# An antibody Fv against a Fic family protein

The binder covered a mostly helical surface on a Fic family protein from Enterobacterales. This surface combined exposed aromatic rings, charged side chains and loops with backbone available for hydrogen bonding.

Target sequence: MADYQPSLIASCIFHYEFEFIHPFADGNGRMGCLWQTLILSQWRPELAWLPVETLIHNQQQNYYRVLGECGRASDCTAFVAFMLEKLVEALREGIETQLSN

Starting antibody: VH: EVQLVESGGGLVQPDGSLRLSCAVSGYSSSDFDEMNWIRQAPGKGLEWVASVFRNGKKAYNPSVKGRITISRDDSKNTFYLQMNSLRAEDTAVYYCARTEYDNDGPRIDVWGQGTLVTVSS VL: DIQLTQSPSSLSASVGDRVTITCRASQSLSLFGDNLLNWYQQKPGKAPKLLIYAASSLQSGVPSRFSGSGSGTDFTLTISSLQPEDFATYYCQQDPGMLVTFGQGTKVEIK

Modelled complex:
Amino acid sequence: MADYQPSLIASCIFHYEFEFIHPFADGNGRMGCLWQTLILSQWRPELAWLPVETLIHNQQQNYYRVLGECGRASDCTAFVAFMLEKLVEALREGIETQLSN
Amino acid sequence: EVQLVESGGGLVQPDGSLRLSCAVSGYSSSDFDEMNWIRQAPGKGLEWVASVFRNGKKAYNPSVKGRITISRDDSKNTFYLQMNSLRAEDTAVYYCARTEYDNDGPRIDVWGQGTLVTVSS
Amino acid sequence: DIQLTQSPSSLSASVGDRVTITCRASQSLSLFGDNLLNWYQQKPGKAPKLLIYAASSLQSGVPSRFSGSGSGTDFTLTISSLQPEDFATYYCQQDPGMLVTFGQGTKVEIK
């Protein structure tokens, strides 16, 4: 069974907490994504290409729903699980594409 | 067409209990992303009370936590609000209301007609 | 906790008037280019009705004389030409994924 790396989990938790704090007048979504990418790239520099903002864009409705569930319940578990699932799917697709070449 | 109909309101004594129901028609309650109870005291504004999500997670306004329980029974296409230890400030019209999520955020797009709860001695 | 403050608390207007109601949030409601602020109309004895979502999007079936604008912390509901059926109380509401909160309401009355 694949164990999630602490950096993957930490990046998702940071993204969630950043959006909860909401420190800027504008651009909080983009800043949360940028910091998440920074955390991931410290673990694996090749992950700087991961399109976190695009992954959210493709799942925008579900992103807002999961953010709402977690914010109201004060529990980020569902958000972390959602983000991890999408990140892992993107990573596996990238690896499989490389191997089939 | 989605319709929400609340029932179970009425006159209740302080420290009493009451269970409100929200019957769903024209749609399956199991497909609701989020259902809310929102109340309005006489002459006052709207106050969110509680939510229940599709995955069964629940959330409560801190002002009512510990006294109020939201639940859903999808086999009966119905949502509930169990209210205990009722106080005078709980006197209000109680609405059930669906939150719909879209690519540009959530909105409360369907409301029931409301049911009046009066807490008086 | 995000607080929403509406202004004015009440107003009197005549049929045909242009009416403007404001809502100010205690912190930005902007996320990924969306402004997560909704407007509702409530007539006496009736449930609220959604008018505007995402700050400026008109809900299906709502007359085009209603419009919403604003971003970040400052939002406006405008009724371009007030009709007899528009005398009601209007609420702004935010839901950026945390608590659901409403403004205190703005009552629009016949002059």

Numbering runs sequentially along each chain, without an antibody numbering scheme. Binder residues are labelled heavy-chain or light-chain, and all others belong to the target. Initially, the light chain lay over H22, D26 and Y64, the heavy chain covered Q61, R65, E69 and D75, and both met R72.

All structures and binding changes here were computed by a model, not observed in experiments. Each variant was built on and compared with the reference, the best design up to that point.

Variant 1. The change was S to M at light-chain position 28, where serine had hydrogen bonded to target H22 and the backbone of A25. It was predicted to be harmful. Methionine packed against both residues but lost the A25 bond, and heavy-chain Y101 lost its bond to R72. A small polar side chain probably suited this loop better than added hydrophobic bulk.

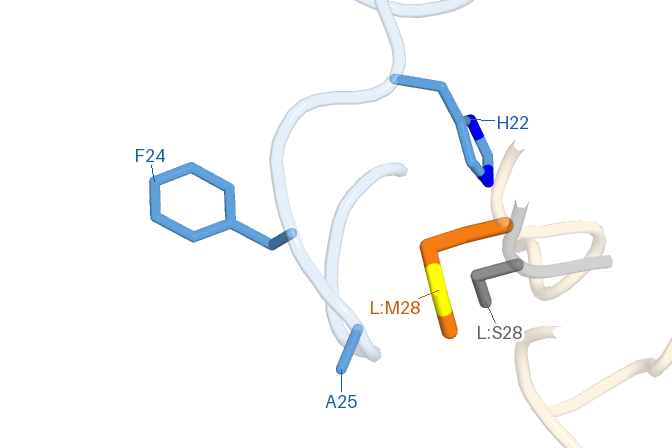
Light-chain S28M near target H22, F24 and A25, with the old side chain in gray, the new one in orange and target residues in blue. Here and below, any dashes link polar atoms that lie close in one sampled model; some don't hold up in repeat predictions, and the text doesn't count them.

Variant 2. Two light-chain changes came together: L to D at position 31 and G to Q at position 97. Leucine had rested on target Y64, while glycine grazed G68, G71 and R72. The pair was predicted to be harmful. Aspartate gained a hydrogen bond to the G29 backbone but sat close to the negative E19, and glutamine made only faint contact. Charge repulsion may have contributed, though neither change was tested alone.

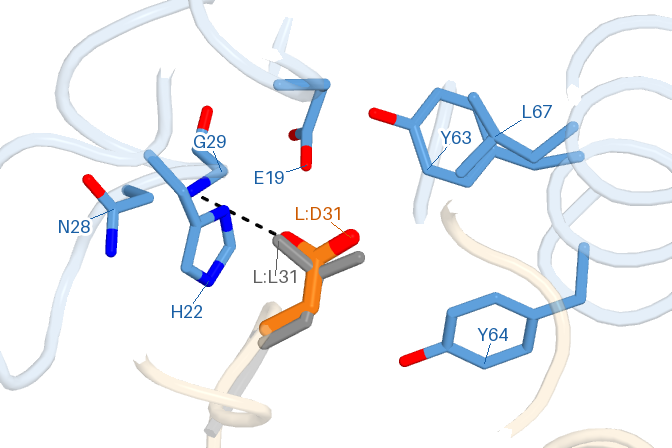
Light-chain L31D with target E19, H22, G29 and Y64.

Variant 3. P became L at light-chain position 96, where proline had only brushed target L67. This was predicted to be helpful, and the variant became the reference. Leucine packed against H22, and light-chain Q27 gained a hydrogen bond to the I21 backbone. Light-chain D95 exchanged its salt bridge with R72 for a backbone hydrogen bond. Covering the histidine ring with a longer hydrophobic side chain plausibly explained the gain.

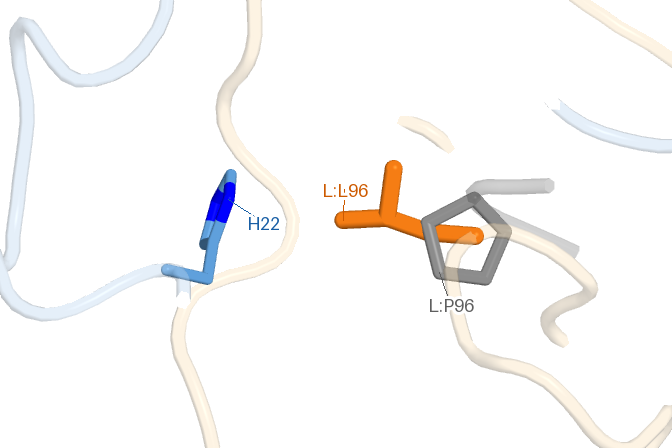
Light-chain P96L beside target H22.

Variant 4. The light chain changed from L to F at position 31 and from M to D at position 98. Leucine had contacted target H22 and Y64, and methionine F20 and G71. The prediction was that these changes were very harmful. Phenylalanine additionally reached E19 and L67, but aspartate left F20, and light-chain Q27 lost its contacts with I21 and H22. Either crowding by the ring or loss of hydrophobic cover on F20 could have been responsible.

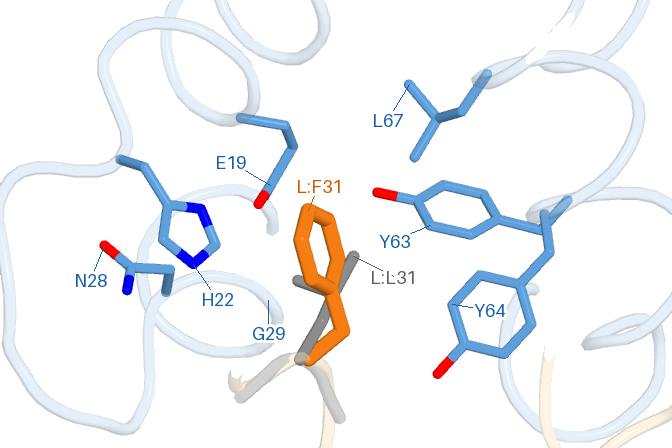
Light-chain L31F among target E19, H22, Y64 and L67.

Variant 5. Y to G at heavy-chain position 101 accompanied S to Y at light-chain position 30. Tyrosine had packed against target Y64 and R65 and hydrogen bonded to Q61 and R72, while serine bonded to H22 and D26. Together the changes were predicted to be very harmful. The complex could not be modelled reliably. Removing a central ring and enlarging a small polar residue were both plausible causes.

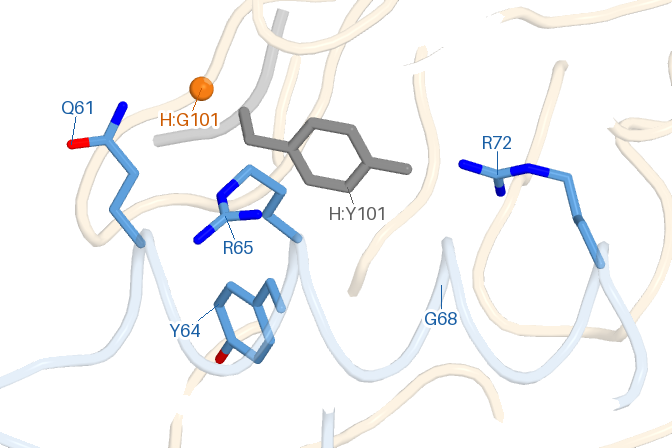
Heavy-chain Y101G with target Q61, Y64, R65 and R72.

Variant 6. The light chain received L to S at position 96 and M to I at position 98, replacing residues that lay against target H22 and against F20 and G71, respectively. This combination was predicted to be very harmful. Serine lost H22, isoleucine kept only F20, and the light-chain Q27 bond to I21 disappeared. Undoing the contacts gained in variant 3 probably mattered, although the branched isoleucine may also have fitted poorly.

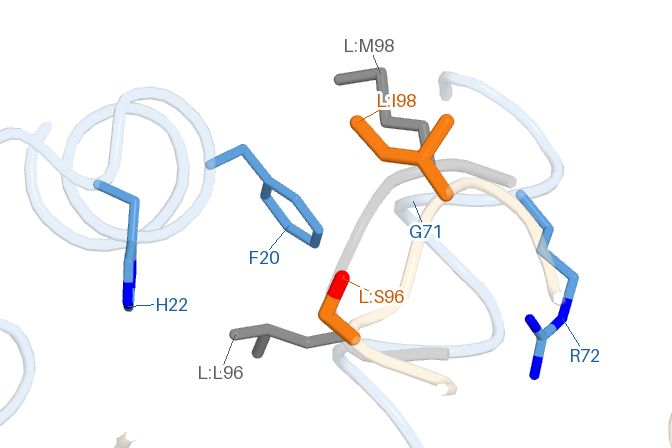
Light-chain M98I and L96S near target F20, H22, G71 and R72.

Variant 7. K to R at heavy-chain position 57 was paired with D to Y at light-chain position 95. Lysine had formed a salt bridge with target D75, and aspartate a backbone hydrogen bond with R72. The pair was predicted to be helpful and was carried forward as the new reference. Arginine bridged both E69 and D75 and packed against A73, while tyrosine lay against R72. Light-chain Q27 also gained a bond to the H22 backbone. Arginine's broad charged group can span two carboxylates, and aromatic rings pack well on arginine, so either change could have supplied the benefit.

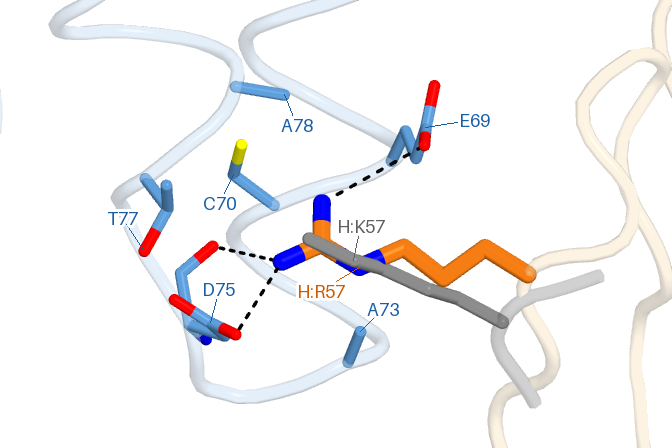
Heavy-chain K57R with target E69, A73 and D75.

Variant 8. The changes were Y to D at heavy-chain position 101 and G to S at light-chain position 97. Tyrosine had contacted target Q61, Y64, R65 and R72, whereas glycine scarcely reached F20. They were predicted to be very harmful, and no dependable binding arrangement emerged. Despite the nearby arginines, a short acid probably could not replace the ring's packing, but losing glycine's flexibility may also have mattered.

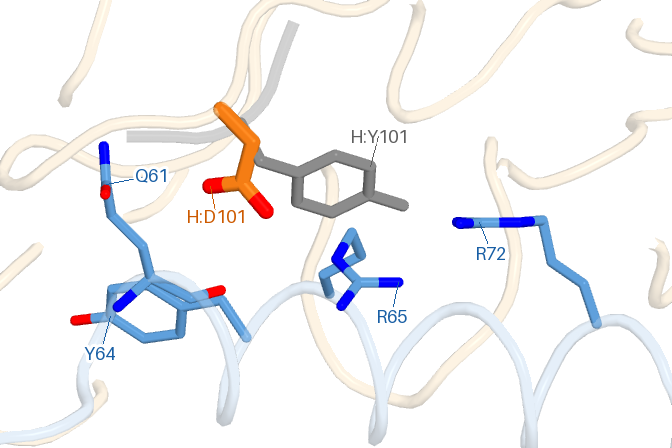
Heavy-chain Y101D with target Q61, Y64, R65 and R72.

Variant 9. R became W at heavy-chain position 57, where arginine had bridged target E69 and D75. On its own, this change was predicted to be very harmful. Tryptophan spread over more surface, adding C70, T77 and A78, but both salt bridges vanished. This acidic patch apparently valued positive charge above contact area.

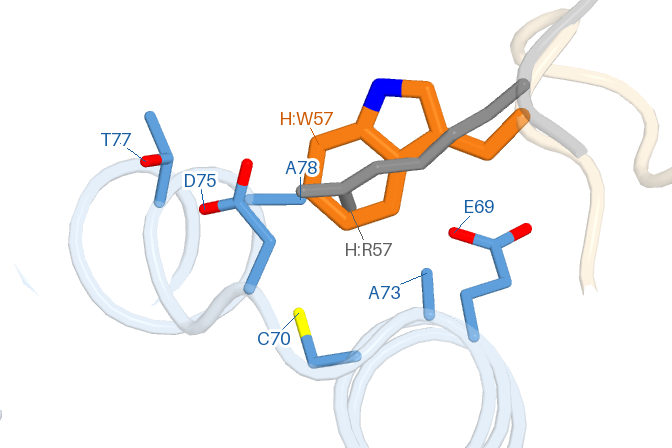
Heavy-chain R57W among target E69, C70, A73, D75, T77 and A78.

Variant 10. Y changed to I at heavy-chain position 101, where the ring had rested on target Y64 and R65 and bonded to R72. The model predicted this to be very harmful. Isoleucine kept the backbone bond to Q61 and packed against Q61 and R65, but lost Y64 and R72. Hydrophobicity alone seemed insufficient without the reach and flat face of a ring.

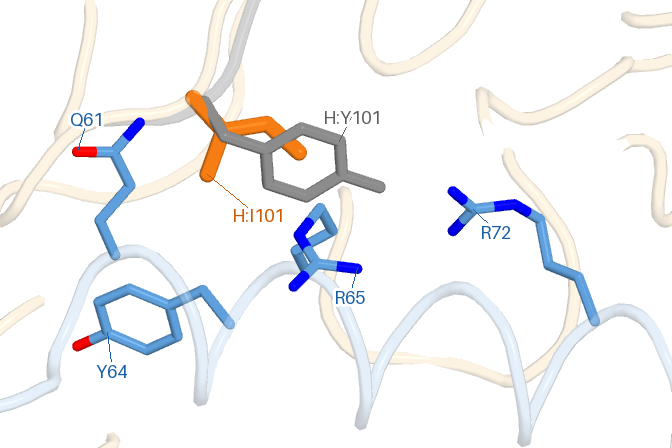
Heavy-chain Y101I beside target Q61, Y64, R65 and R72.

Variant 11. The heavy chain took S to A at position 51 and Y to F at position 101. Serine had grazed target R72, and tyrosine had hydrogen bonded to it while packing on Y64 and R65. The result was predicted to be harmful. Alanine made no lasting contact, and phenylalanine preserved the packing but lacked the hydroxyl for R72. The smaller penalty than with isoleucine suggested that the ring mattered. The remaining loss could have come from either missing hydroxyl.

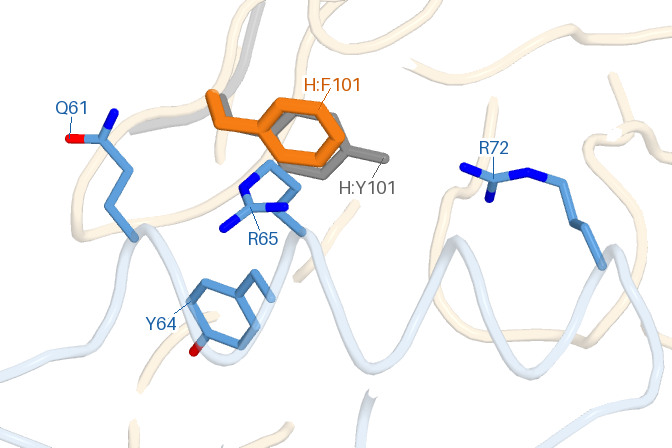
Heavy-chain Y101F with target Q61, Y64, R65 and R72.

Variant 12. L became Y at light-chain position 31, where leucine had packed against target H22 and Y64. The change was predicted to be very harmful. Tyrosine retained those contacts and added L67, but light-chain Q27 lost its bond to I21 and heavy-chain N103 its packing on Q60. Both losses had also accompanied phenylalanine here, suggesting that a ring was too bulky and shifted the surrounding interface.

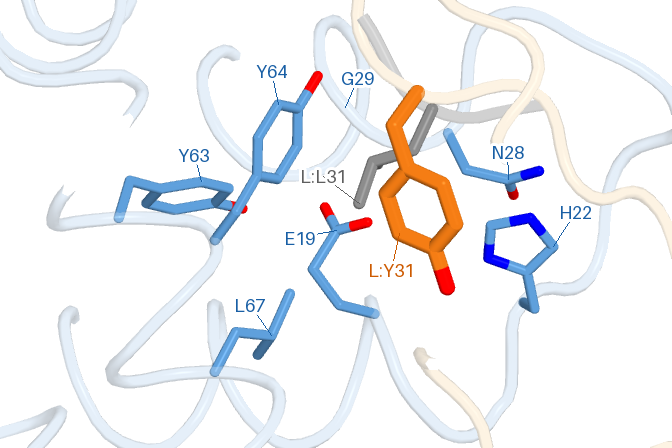
Light-chain L31Y among target H22, Y64 and L67.

Variant 13. The change was A to W at heavy-chain position 59, where alanine had sat against target R72 and A73. It was predicted to be very harmful, leaving the binder without a credible placement. A site already reached by a methyl group probably had no room for tryptophan.

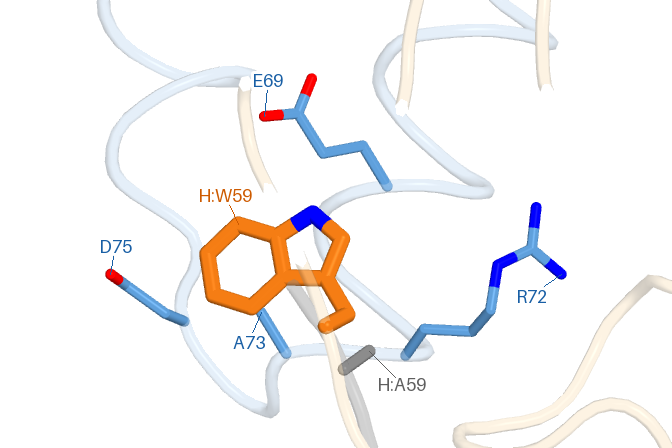
Heavy-chain A59W near target E69, R72, A73 and D75.

Variant 14. Q to F at light-chain position 27 came with M to E at light-chain position 98. Glutamine had hydrogen bonded to the backbone of target I21 and H22, and methionine had packed on F20 and G71. These changes were predicted to be very harmful. Both new residues kept their packing partners, but phenylalanine could not make the hydrogen bonds. That loss, or placing a charge against F20, may have explained the result.

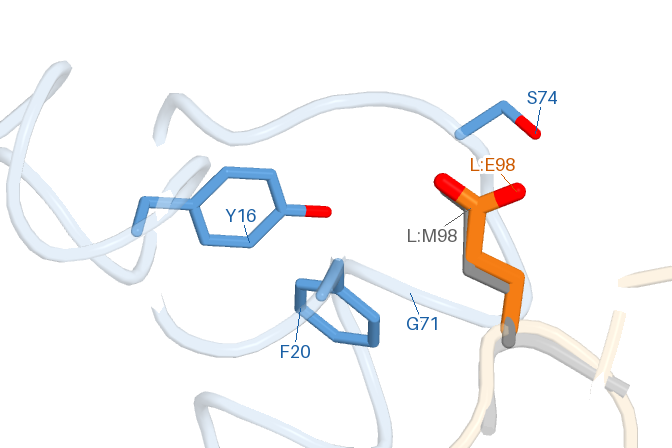
Light-chain M98E near target Y16, F20, G71 and S74.

Variant 15. E to Y at heavy-chain position 34 was combined with V to Y at light-chain position 100. Glutamate had formed a salt bridge with target R72, and valine had packed against the same residue. The combination was predicted to be very harmful, and the model found no convincing complex. Removing the countercharge or crowding R72 with large rings could each have disrupted the site.

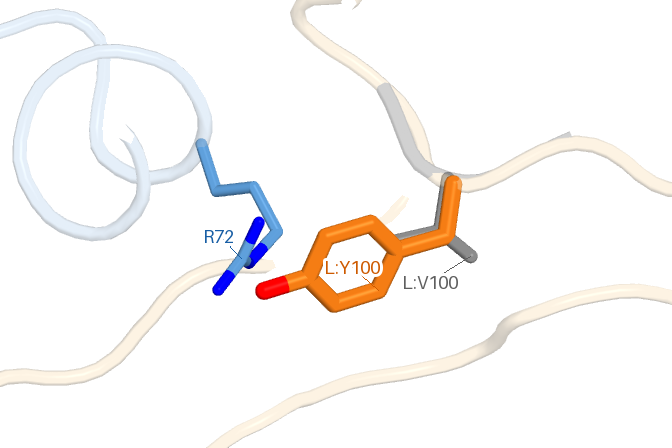
Light-chain V100Y beside target R72, with the variant laid onto the earlier design's pose.

The best design overall was variant 7, carrying P to L at light-chain position 96, D to Y at light-chain position 95 and K to R at heavy-chain position 57. It was predicted to bind far better than the starting antibody, with moderate confidence in the modelled interface.

Final antibody: VH: EVQLVESGGGLVQPDGSLRLSCAVSGYSSSDFDEMNWIRQAPGKGLEWVASVFRNGRKAYNPSVKGRITISRDDSKNTFYLQMNSLRAEDTAVYYCARTEYDNDGPRIDVWGQGTLVTVSS VL: DIQLTQSPSSLSASVGDRVTITCRASQSLSLFGDNLLNWYQQKPGKAPKLLIYAASSLQSGVPSRFSGSGSGTDFTLTISSLQPEDFATYYCQQYLGMLVTFGQGTKVEIK

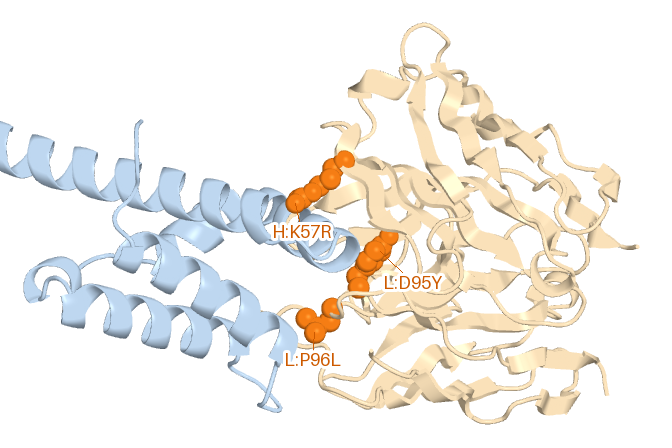
The final complex, with the target in pale blue, the binder in pale orange and side chains that differ from the start as orange spheres.

The predictions favored tyrosine at heavy-chain position 101, joining target Y64, R65 and R72, and a positive residue at heavy-chain position 57 facing E69 and D75. Around R72, the favored design combined an acid at heavy-chain position 34, a small residue at heavy-chain position 59, and light-chain Y95 and V100. Near H22, the predictions favored leucines at light-chain positions 31 and 96 and a small hydrogen-bonding residue at light-chain position 28. Evidence for light-chain Q27 and S30 as polar partners, and light-chain M98 as cover for F20, was weaker because they changed only in pairs. The changes to avoid were those that put large rings into snug sites, gave up salt bridges to the acidic patch for extra packing, or, less certainly, brought acids near E19 or F20.